# Side-chain changes in a nanobody designed against an L,D-transpeptidase domain protein

A helical glutamate, within reach of the nanobody's CDR2, marked one end of the site on the target, an L,D-transpeptidase catalytic domain-containing protein from Pseudomonadota. A strand and loops bearing leucines and aspartates formed the rest. All structures and outcomes here came from computer prediction, not from an assay.

Target sequence: MRIAFLFFIFLLSSCSYEKKNYSLLDVKRIYVDKSERKMFLLDDLDGTVAEYDIRLGTNPIGHKIKEGDGKTPEGKYVITWHNPQSKYYKSIRISYPNSDDRKRAAALGVSPGGDIMVHGVDFASYKHHRQKKDWTAGCIAVDNQDMDEIFYNVKDGTEITIVP

Starting nanobody: QVQLVESGGGLVQAGGSLRLSCAASGFTGSIYHMRWYRQAPGKEREWVAAINVLRGRTYYADSVKGRFTISRDNAKNTVYLQMNSLKPEDTAVYYCNVKILDTGGEVYSYWGQGTQVTVSA

Modelled complex:
Amino acid sequence: MRIAFLFFIFLLSSCSYEKKNYSLLDVKRIYVDKSERKMFLLDDLDGTVAEYDIRLGTNPIGHKIKEGDGKTPEGKYVITWHNPQSKYYKSIRISYPNSDDRKRAAALGVSPGGDIMVHGVDFASYKHHRQKKDWTAGCIAVDNQDMDEIFYNVKDGTEITIVP
Amino acid sequence: QVQLVESGGGLVQAGGSLRLSCAASGFTGSIYHMRWYRQAPGKEREWVAAINVLRGRTYYADSVKGRFTISRDNAKNTVYLQMNSLKPEDTAVYYCNVKILDTGGEVYSYWGQGTQVTVSA
């Protein structure tokens, strides 16, 4: 009776994230219309090079004031960082809170919050996203195919304007 | 080398239709983005319509939505702008713009010379 070898193969995938996509769109800035639930990528002549349907925070009216208020920020910001391995597929970070946001929150004795992203969807959130419900804590959610186009065409430092 | 030939402009009465064409030649690689802009006398150039070839998506300025249709013929490397229900305020020089990804992976942007559209009352 010969002893069976348990072959335990640890697949240590050192898959480094590889940026294989070209930056094909001339994205100068991002424009978010909260009331229309639209995000636009704009060129240097303010022509739309892409347009996306978006979902907002669960409390979508008005500017974000504090952590936990469910509001999506309004105003001018910049994109600060790319995350290729987000819980929500991929994300890019919005520079909320800015100095004005921090001053306002301090005057109210609250945290302004942070970690406001443009991101995709995971399996759990997809149902609400399909139903056109605002479901985030204040982030801007898009379909994953749209997030891919945003992720590879929007550079860090790109201006983003969010209007009511 | 790269040539954009715009055509289809002219004089038309309000409520009429025109079809603009922009044919691209003299390049290697592929067109991946096509756009129409217009400029009325004394005004800034404004965006009219775009087609993202890679995504198969079209976009329109609010002022033309429902009246204008952008399309392409990939075999001819041509972009079209079908303009219906024309209004006097559509009077402008119309410019095409194409984005080309060449075989070496470089991106280029080319503008046409423009074609006049005049819509009489």
């Amino acid at each position: 009776m010969r002893i069976a070898f348990l072959f335990f193969i640890f697949l240590l995938s050192s898959c480094s994230y590889e940026k294989k996509n070209y930056s094909l769109l001339d994205v100068k800035r991002i424009y978010v219309d909260k009331s229309e639930r639209k995000m636009f990528l704009l060129d240097d002549l303010d022509g739309t090079v892409a347009e996306y349907d978006i979902r907002l925070g669960t409390n979508p009216i008005g500017h974000k004031i504090k952590e936990g208020d469910g509001k999506t920020p309004e105003g001018k910001y910049v994109i600060t960082w790319h995350n290729p391995q987000s819980k929500y597929y991929k994300s890019i970070r919005i520079s909320y809170p800015n100095s004005d946001d921090r001053k306002r929150a301090a005057a109210l004795g609250v945290s302004p919050g942070g970690d406001i992203m443009v991101h995709g969807v995971d399996f759990a959130s997809y149902k609400h996203h399909r139903q056109k419900k605002d479901w985030t804590a204040g982030c801007i959610a898009v379909d994953n195919q749209d997030m891919d186009e945003i992720f590879y065409n929007v550079k860090d430092g790109t201006e983003i304007t969010i209007v009511p | 080398q790269v040539q954009l030939v715009e055509s289809g402009g002219g004089l038309v009465q309000a409520g009429g239709s025109l079809r603009l064409s922009c044919a691209a030649s003299g390049f290697t690689g592929s067109i991946y983005h096509m756009r129409w802009y217009r400029q009325a006398p004394g005004k800034e150039r404004e965006w009219v319509a775009a087609i993202n070839v890679l995504r198969g998506r079209t976009y329109y300025a609010d002022s033309v939505k429902g009246r204008f249709t952008i399309s392409r013929d990939n075999a001819k490397n041509t972009v079209y702008l079908q303009m219906n229900s024309l209004k006097p305020e559509d009077t402008a020089v119309y410019y095409c713009n194409v984005k080309i990804l060449d075989t070496g992976g470089e991106v280029y942007s080319y503008w046409g010379q423009g074609t006049q559209v005049t819509v009489s009352a």

Numbering is sequential along each chain, not by an antibody scheme. Residues belong to the binder unless marked as the target's. Each design was made from, and compared with, the best design so far.

## CDR3 and the target's Leu24

The first design changed Val107, which grazed target Leu24, to Leu. Once this change was introduced, the predicted interaction weakened sharply. No reliable pose emerged, and the longer side chain may have fitted poorly. Valine was kept.

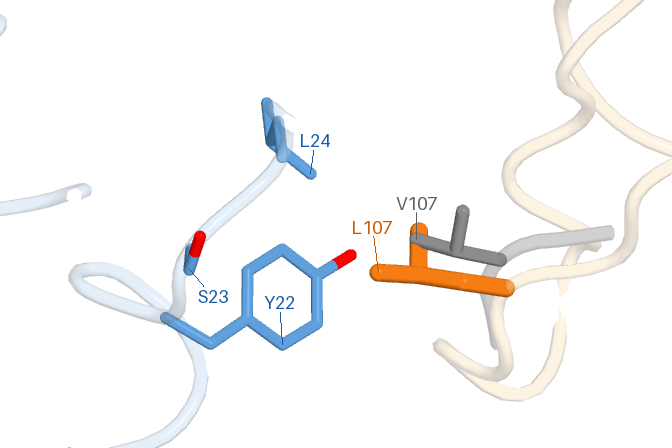
Val107 to Leu near target Tyr22, Ser23 and Leu24, with the old side chain gray, the new one orange and target residues blue. In every panel, a dashed line is a polar contact in that particular model; a bond that most other predictions lack is treated as absent in the text.

The next design changed the same Val107 to Pro. Predicted binding was enhanced, making this the best design so far. The pose shifted, and Pro107 packed against target Leu24 while Leu101 lost that contact. Proline's compact ring may have steadied the loop while offering the leucine a nonpolar surface.

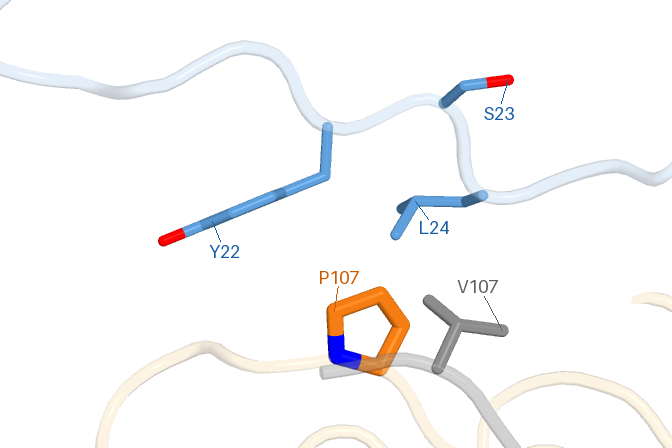
Val107 to Pro near target Tyr22, Ser23 and Leu24.

Pro107, lying against target Leu24, was then changed to Lys, and Gly56, which had no stable target contact, to Asp. The pair was judged a loss for predicted binding and was dropped. Lys107 still touched target Leu24 and hydrogen-bonded to the backbone of target Ser23, while Asp56 found no partner. Altered loop geometry at either position could have outweighed the new bond.

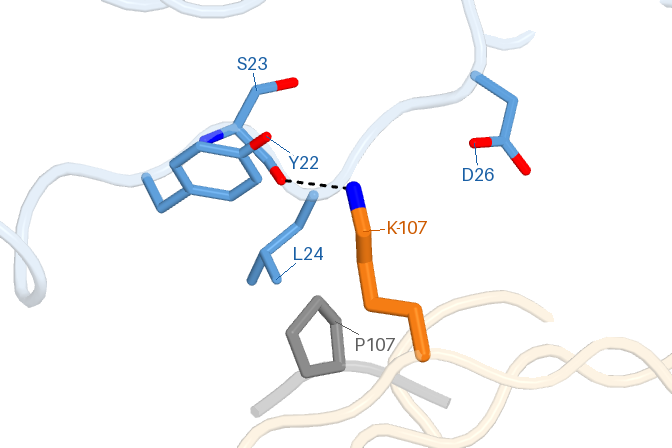
Pro107 to Lys near target Ser23, Leu24 and Asp26.

## CDR2 along the strand and helix

Tyr59 lay across target Thr48, Val49, Ala50 and Glu51. It was changed to Ser, together with Pro107 (on target Leu24) to Met and the non-contacting Gly105 to Leu. Under these changes, the modelled interface became much weaker, and they were discarded. The pose was uncertain, and no single change could be blamed.

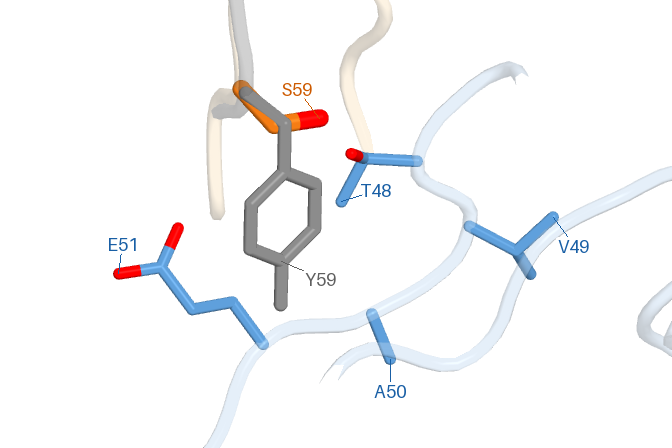
Tyr59 to Ser, overlaid on the earlier pose, beside target Thr48 to Glu51.

Tyr59 to Lys altered that strand contact alone. This appeared to leave predicted affinity far lower, so tyrosine stayed. No dependable pose was found. Although lysine could in principle pair with target Glu51, a flexible chain probably could not replace a flat ring against the strand.

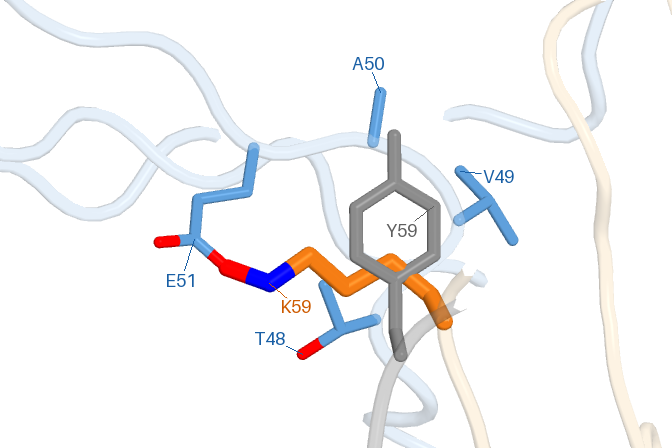
Tyr59 to Lys beside target Thr48 to Glu51.

Arg55 formed salt bridges with target Asp146 and Glu149 and packed against target Gln145 and Glu149, while Arg57 also paired with target Asp146. One design changed Arg55 to Pro, Arg57 to Glu and the non-contacting Gly105 to Tyr. With these in place, the predicted interaction weakened greatly, and the set was rejected. The model could not settle on a pose. Replacing positive with negative charge beside an acidic helix was a plausible cause, though not an isolated one.

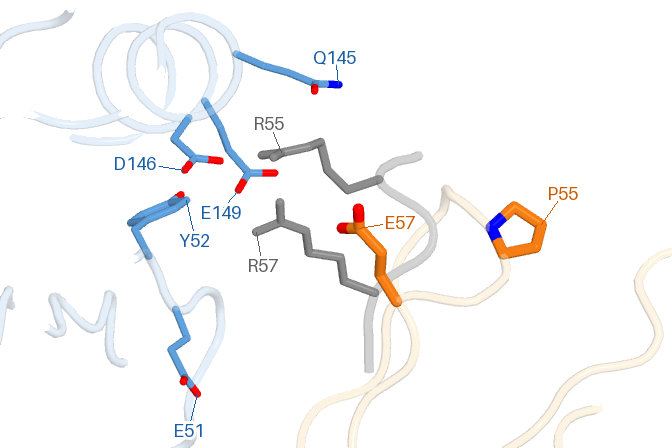
Arg55 to Pro and Arg57 to Glu, overlaid on the earlier pose, near target Gln145, Asp146 and Glu149.

Tyr59 to Gly removed the side chain covering target Thr48 to Glu51. Computed binding was severely diminished, and the change was not kept. The lack of a reliable pose again suggested that the ring helped anchor the binder.

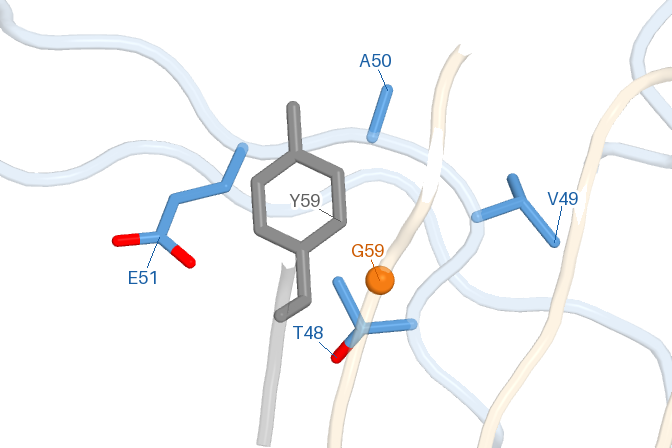
Tyr59 to Gly beside target Thr48 to Glu51.

Another design changed the strand-covering Tyr59 to Ile, and Glu106, which had no lasting contact, to Ile. This amounted to a large predicted loss and was set aside. No pose was well defined. Hydrophobicity alone seemed insufficient at position 59, although the second change may have contributed.

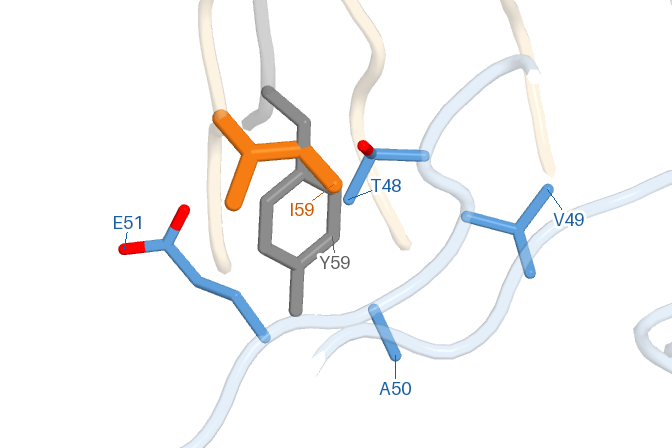
Tyr59 to Ile beside target Thr48 to Glu51.

Arg57, the salt-bridge partner of target Asp146, was next changed alone to Met. The modelled interface became weaker, and arginine was retained. Met57 made no stable contact, and in a shifted pose the Gly104 backbone hydrogen-bonded to target Lys20. Methionine preserved much of arginine's length, so the missing charge was the likely cost.

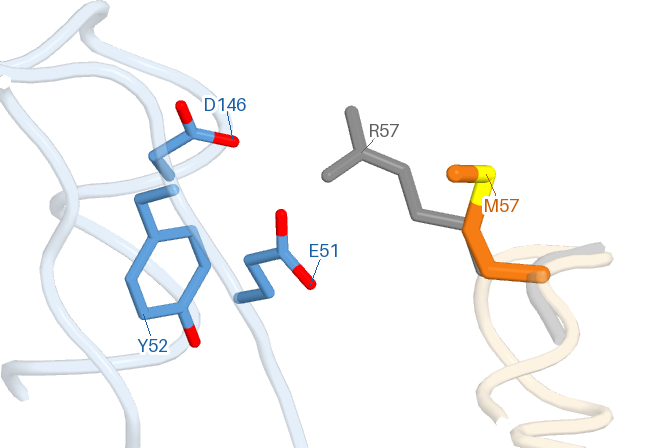
Arg57 to Met near target Glu51, Tyr52 and Asp146.

## The loop around the target's Asp43 and Thr48

Arg35, which formed a salt bridge with target Asp43, was changed to Tyr. This seemed to leave expected affinity much lower, and the change was abandoned. The binder could not be placed with confidence. A rigid, neutral ring presumably could not stand in for a positive charge facing the aspartate.

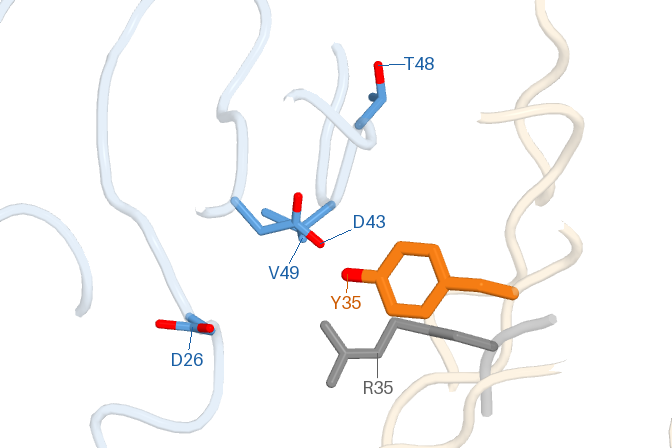
Arg35 to Tyr near target Asp26, Asp43, Thr48 and Val49.

The binder's Ala50, in slight contact with target Thr48, was changed to Asn. Once it was introduced, the predicted interaction weakened, so alanine remained. Asn50 hydrogen-bonded to the backbone of target Thr48, and Lys99 reached target Asp26, but the pose moved and Arg57 lost its salt bridge to target Asp146. The new contacts apparently did not repay that loss.

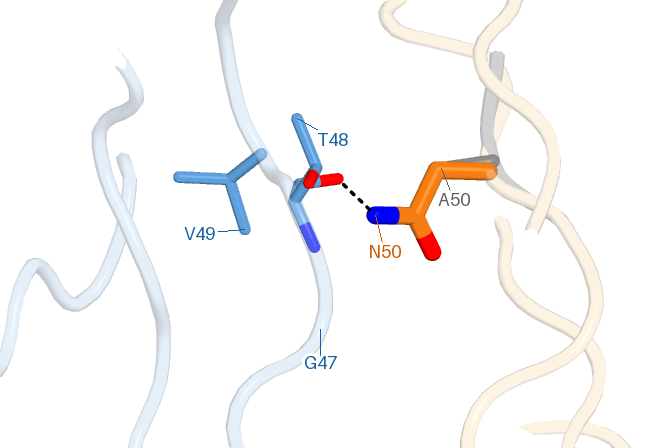
Ala50 to Asn near target Gly47, Thr48 and Val49.

## CDR1 and CDR2 between the target's Leu25 and Glu149

Asn52, hydrogen-bonded to target Glu149, was changed to Ser, and the non-contacting Ser30 to Ile. Predicted binding was enhanced, and this became the best design so far. Neither new residue held a steady target contact, so the contacts did not explain the gain.

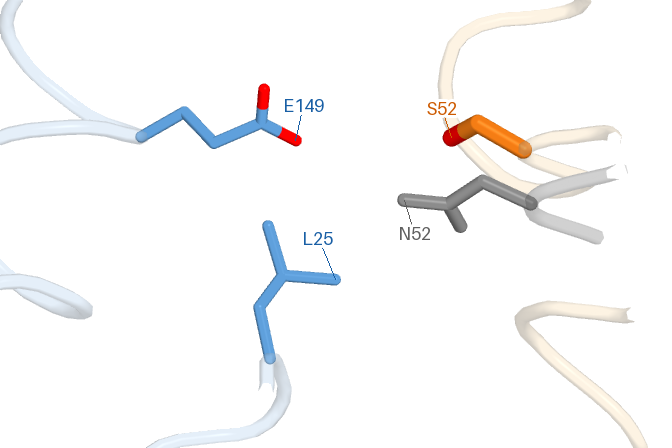
Asn52 to Ser near target Leu25 and Glu149.

The following design changed Tyr32 to Pro, Arg55 to Gly and Tyr108 to Leu. Tyr32 had packed against target Leu24 and hydrogen-bonded to its backbone, Arg55 had paired with target Asp146 and Glu149, and Tyr108 had no stable contact. The combination was a heavy loss for predicted binding and went no further. It gave no trustworthy pose, perhaps because contacts at both ends of the site were removed at once.

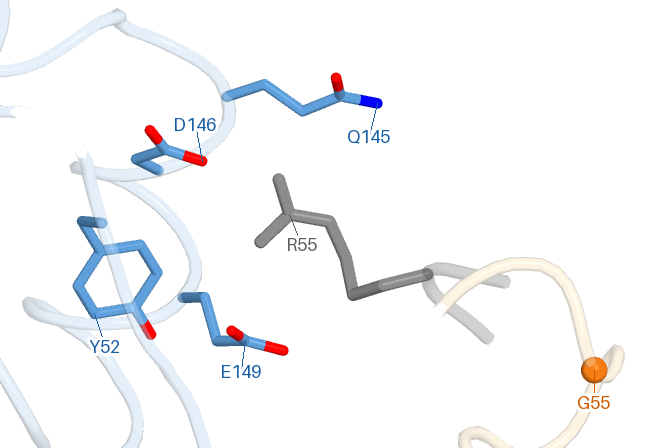
Arg55 to Gly, overlaid on the earlier pose, near target Gln145, Asp146 and Glu149.

Ser52 was then changed to Arg and Gly56 to Asp, neither old residue having a steady contact. Under this pair, the computed interface became weaker, and the design was dropped. Arg52 packed against target Leu25 and formed a salt bridge with target Glu149, while Asp56 stayed unengaged. However, His33 lost its contact with target Leu25 and its hydrogen bond to the target Val49 backbone, and Arg35 left target Val49. Arg52 may have crowded His33, or Asp56 may have been unfavorable near the acidic helix.

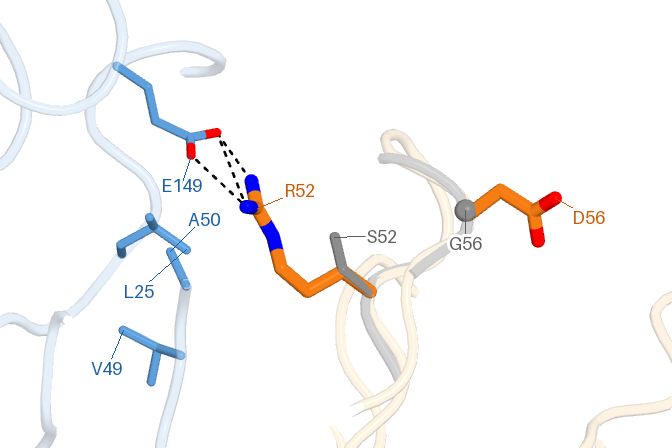
Ser52 to Arg and Gly56 to Asp, with the old binder overlaid on the new pose, near target Leu25, Val49 and Glu149.

Ser52 to Arg was also combined with His33 to Phe and Thr58 to Lys. Of the old residues, only His33 steadily engaged the target, packing against its Leu25 and Val49 and hydrogen-bonding to the latter's backbone. These changes appeared to leave predicted affinity higher, giving a new best design so far.

Phe33 kept the packing, and Arg52 took over the backbone hydrogen bond while contacting target Leu25 and Glu149. Lys58 had no stable partner. Arg35 and Lys99 gained contacts with target Asp26, whereas Arg35 left target Val49 and Arg55 lost its bridge to target Asp146 and its packing on target Glu149. Phe33 and Arg52 may have complemented each other, but no change was isolated.

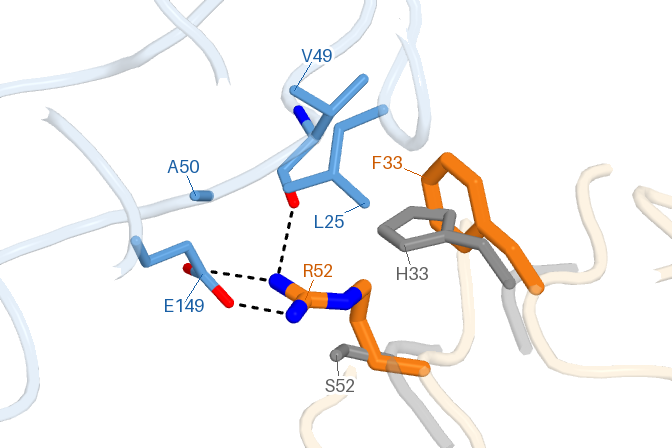
His33 to Phe and Ser52 to Arg near target Leu25, Val49 and Glu149.

Arg52, now engaging target Leu25, Val49 and Glu149, was changed to Val, and Pro107, on target Leu24, to Phe. With both introduced, the predicted interaction weakened sharply, and neither was kept. Val52 and Phe107 retained the leucine contacts, but the hydrogen bond and salt bridge at position 52 vanished, although Arg55 paired with target Glu149. The lost polar contacts, the lost proline or both may have been responsible.

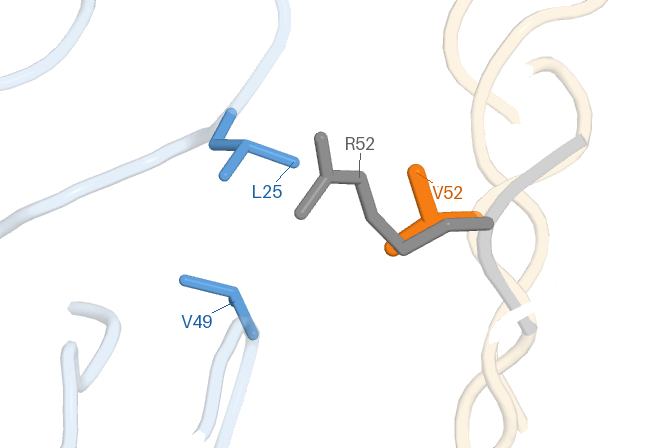
Arg52 to Val, with the old binder overlaid on the new pose, near target Leu25 and Val49.

## CDR3 and the target's Asp26

Lys99, which packed against target Asp26 and formed a salt bridge with it, was changed to Glu. Modelled binding was greatly diminished, and lysine was kept. No reliable pose remained, probably because attraction had been replaced by repulsion between carboxylates.

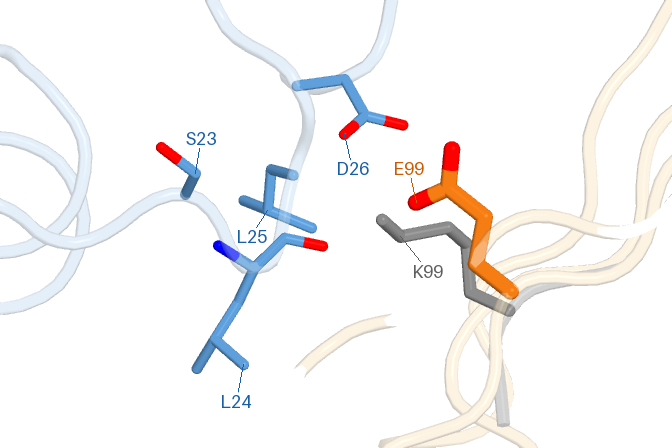
Lys99 to Glu, overlaid on the earlier pose, near target Leu24, Leu25 and Asp26.

## The interface as a whole

The best design overall carried Ser30 to Ile, His33 to Phe, Asn52 to Arg, Thr58 to Lys and Val107 to Pro. Its interface was confidently modelled, and its predicted binding far exceeded that of the start.

Final nanobody: QVQLVESGGGLVQAGGSLRLSCAASGFTGIIYFMRWYRQAPGKEREWVAAIRVLRGRKYYADSVKGRFTISRDNAKNTVYLQMNSLKPEDTAVYYCNVKILDTGGEPYSYWGQGTQVTVSA

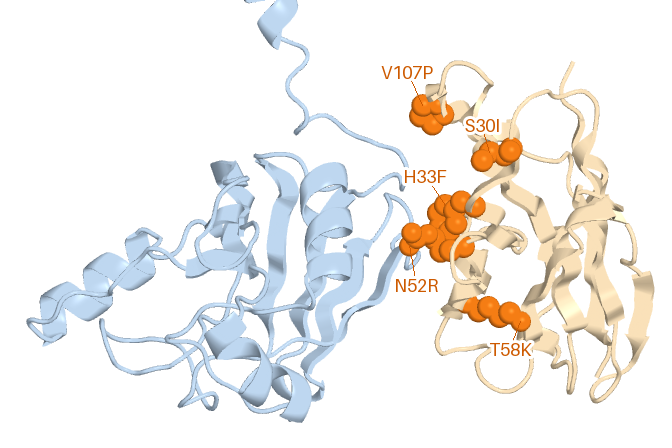
The final complex, with the target pale blue, the binder pale orange and side chains that differ from the start as orange spheres.

The predictions favored positive side chains facing the target's acids: Arg35 at its Asp26 and Asp43, Lys99 at its Asp26, Arg57 at its Asp146 and, in the company of Phe33, Arg52 at its Glu149. They also favored rings on its exposed surfaces: Tyr59 along the target strand, Phe33 on target Leu25 and Val49, and Tyr32 and Pro107 on target Leu24. Framework residues, never varied, completed the interface, with Tyr37 at target Asp43 and Leu45, Arg45 at target Leu45, and Trp47 at target Gly47 and Thr48.

The predictions disfavored neutralizing or reversing the charges at positions 35, 57 and 99, replacing Tyr59, and enlarging the binder's Ala50 to Asn. Designs with Asp56 or a larger side chain at position 107 also fared worse, though mostly in combination with other changes.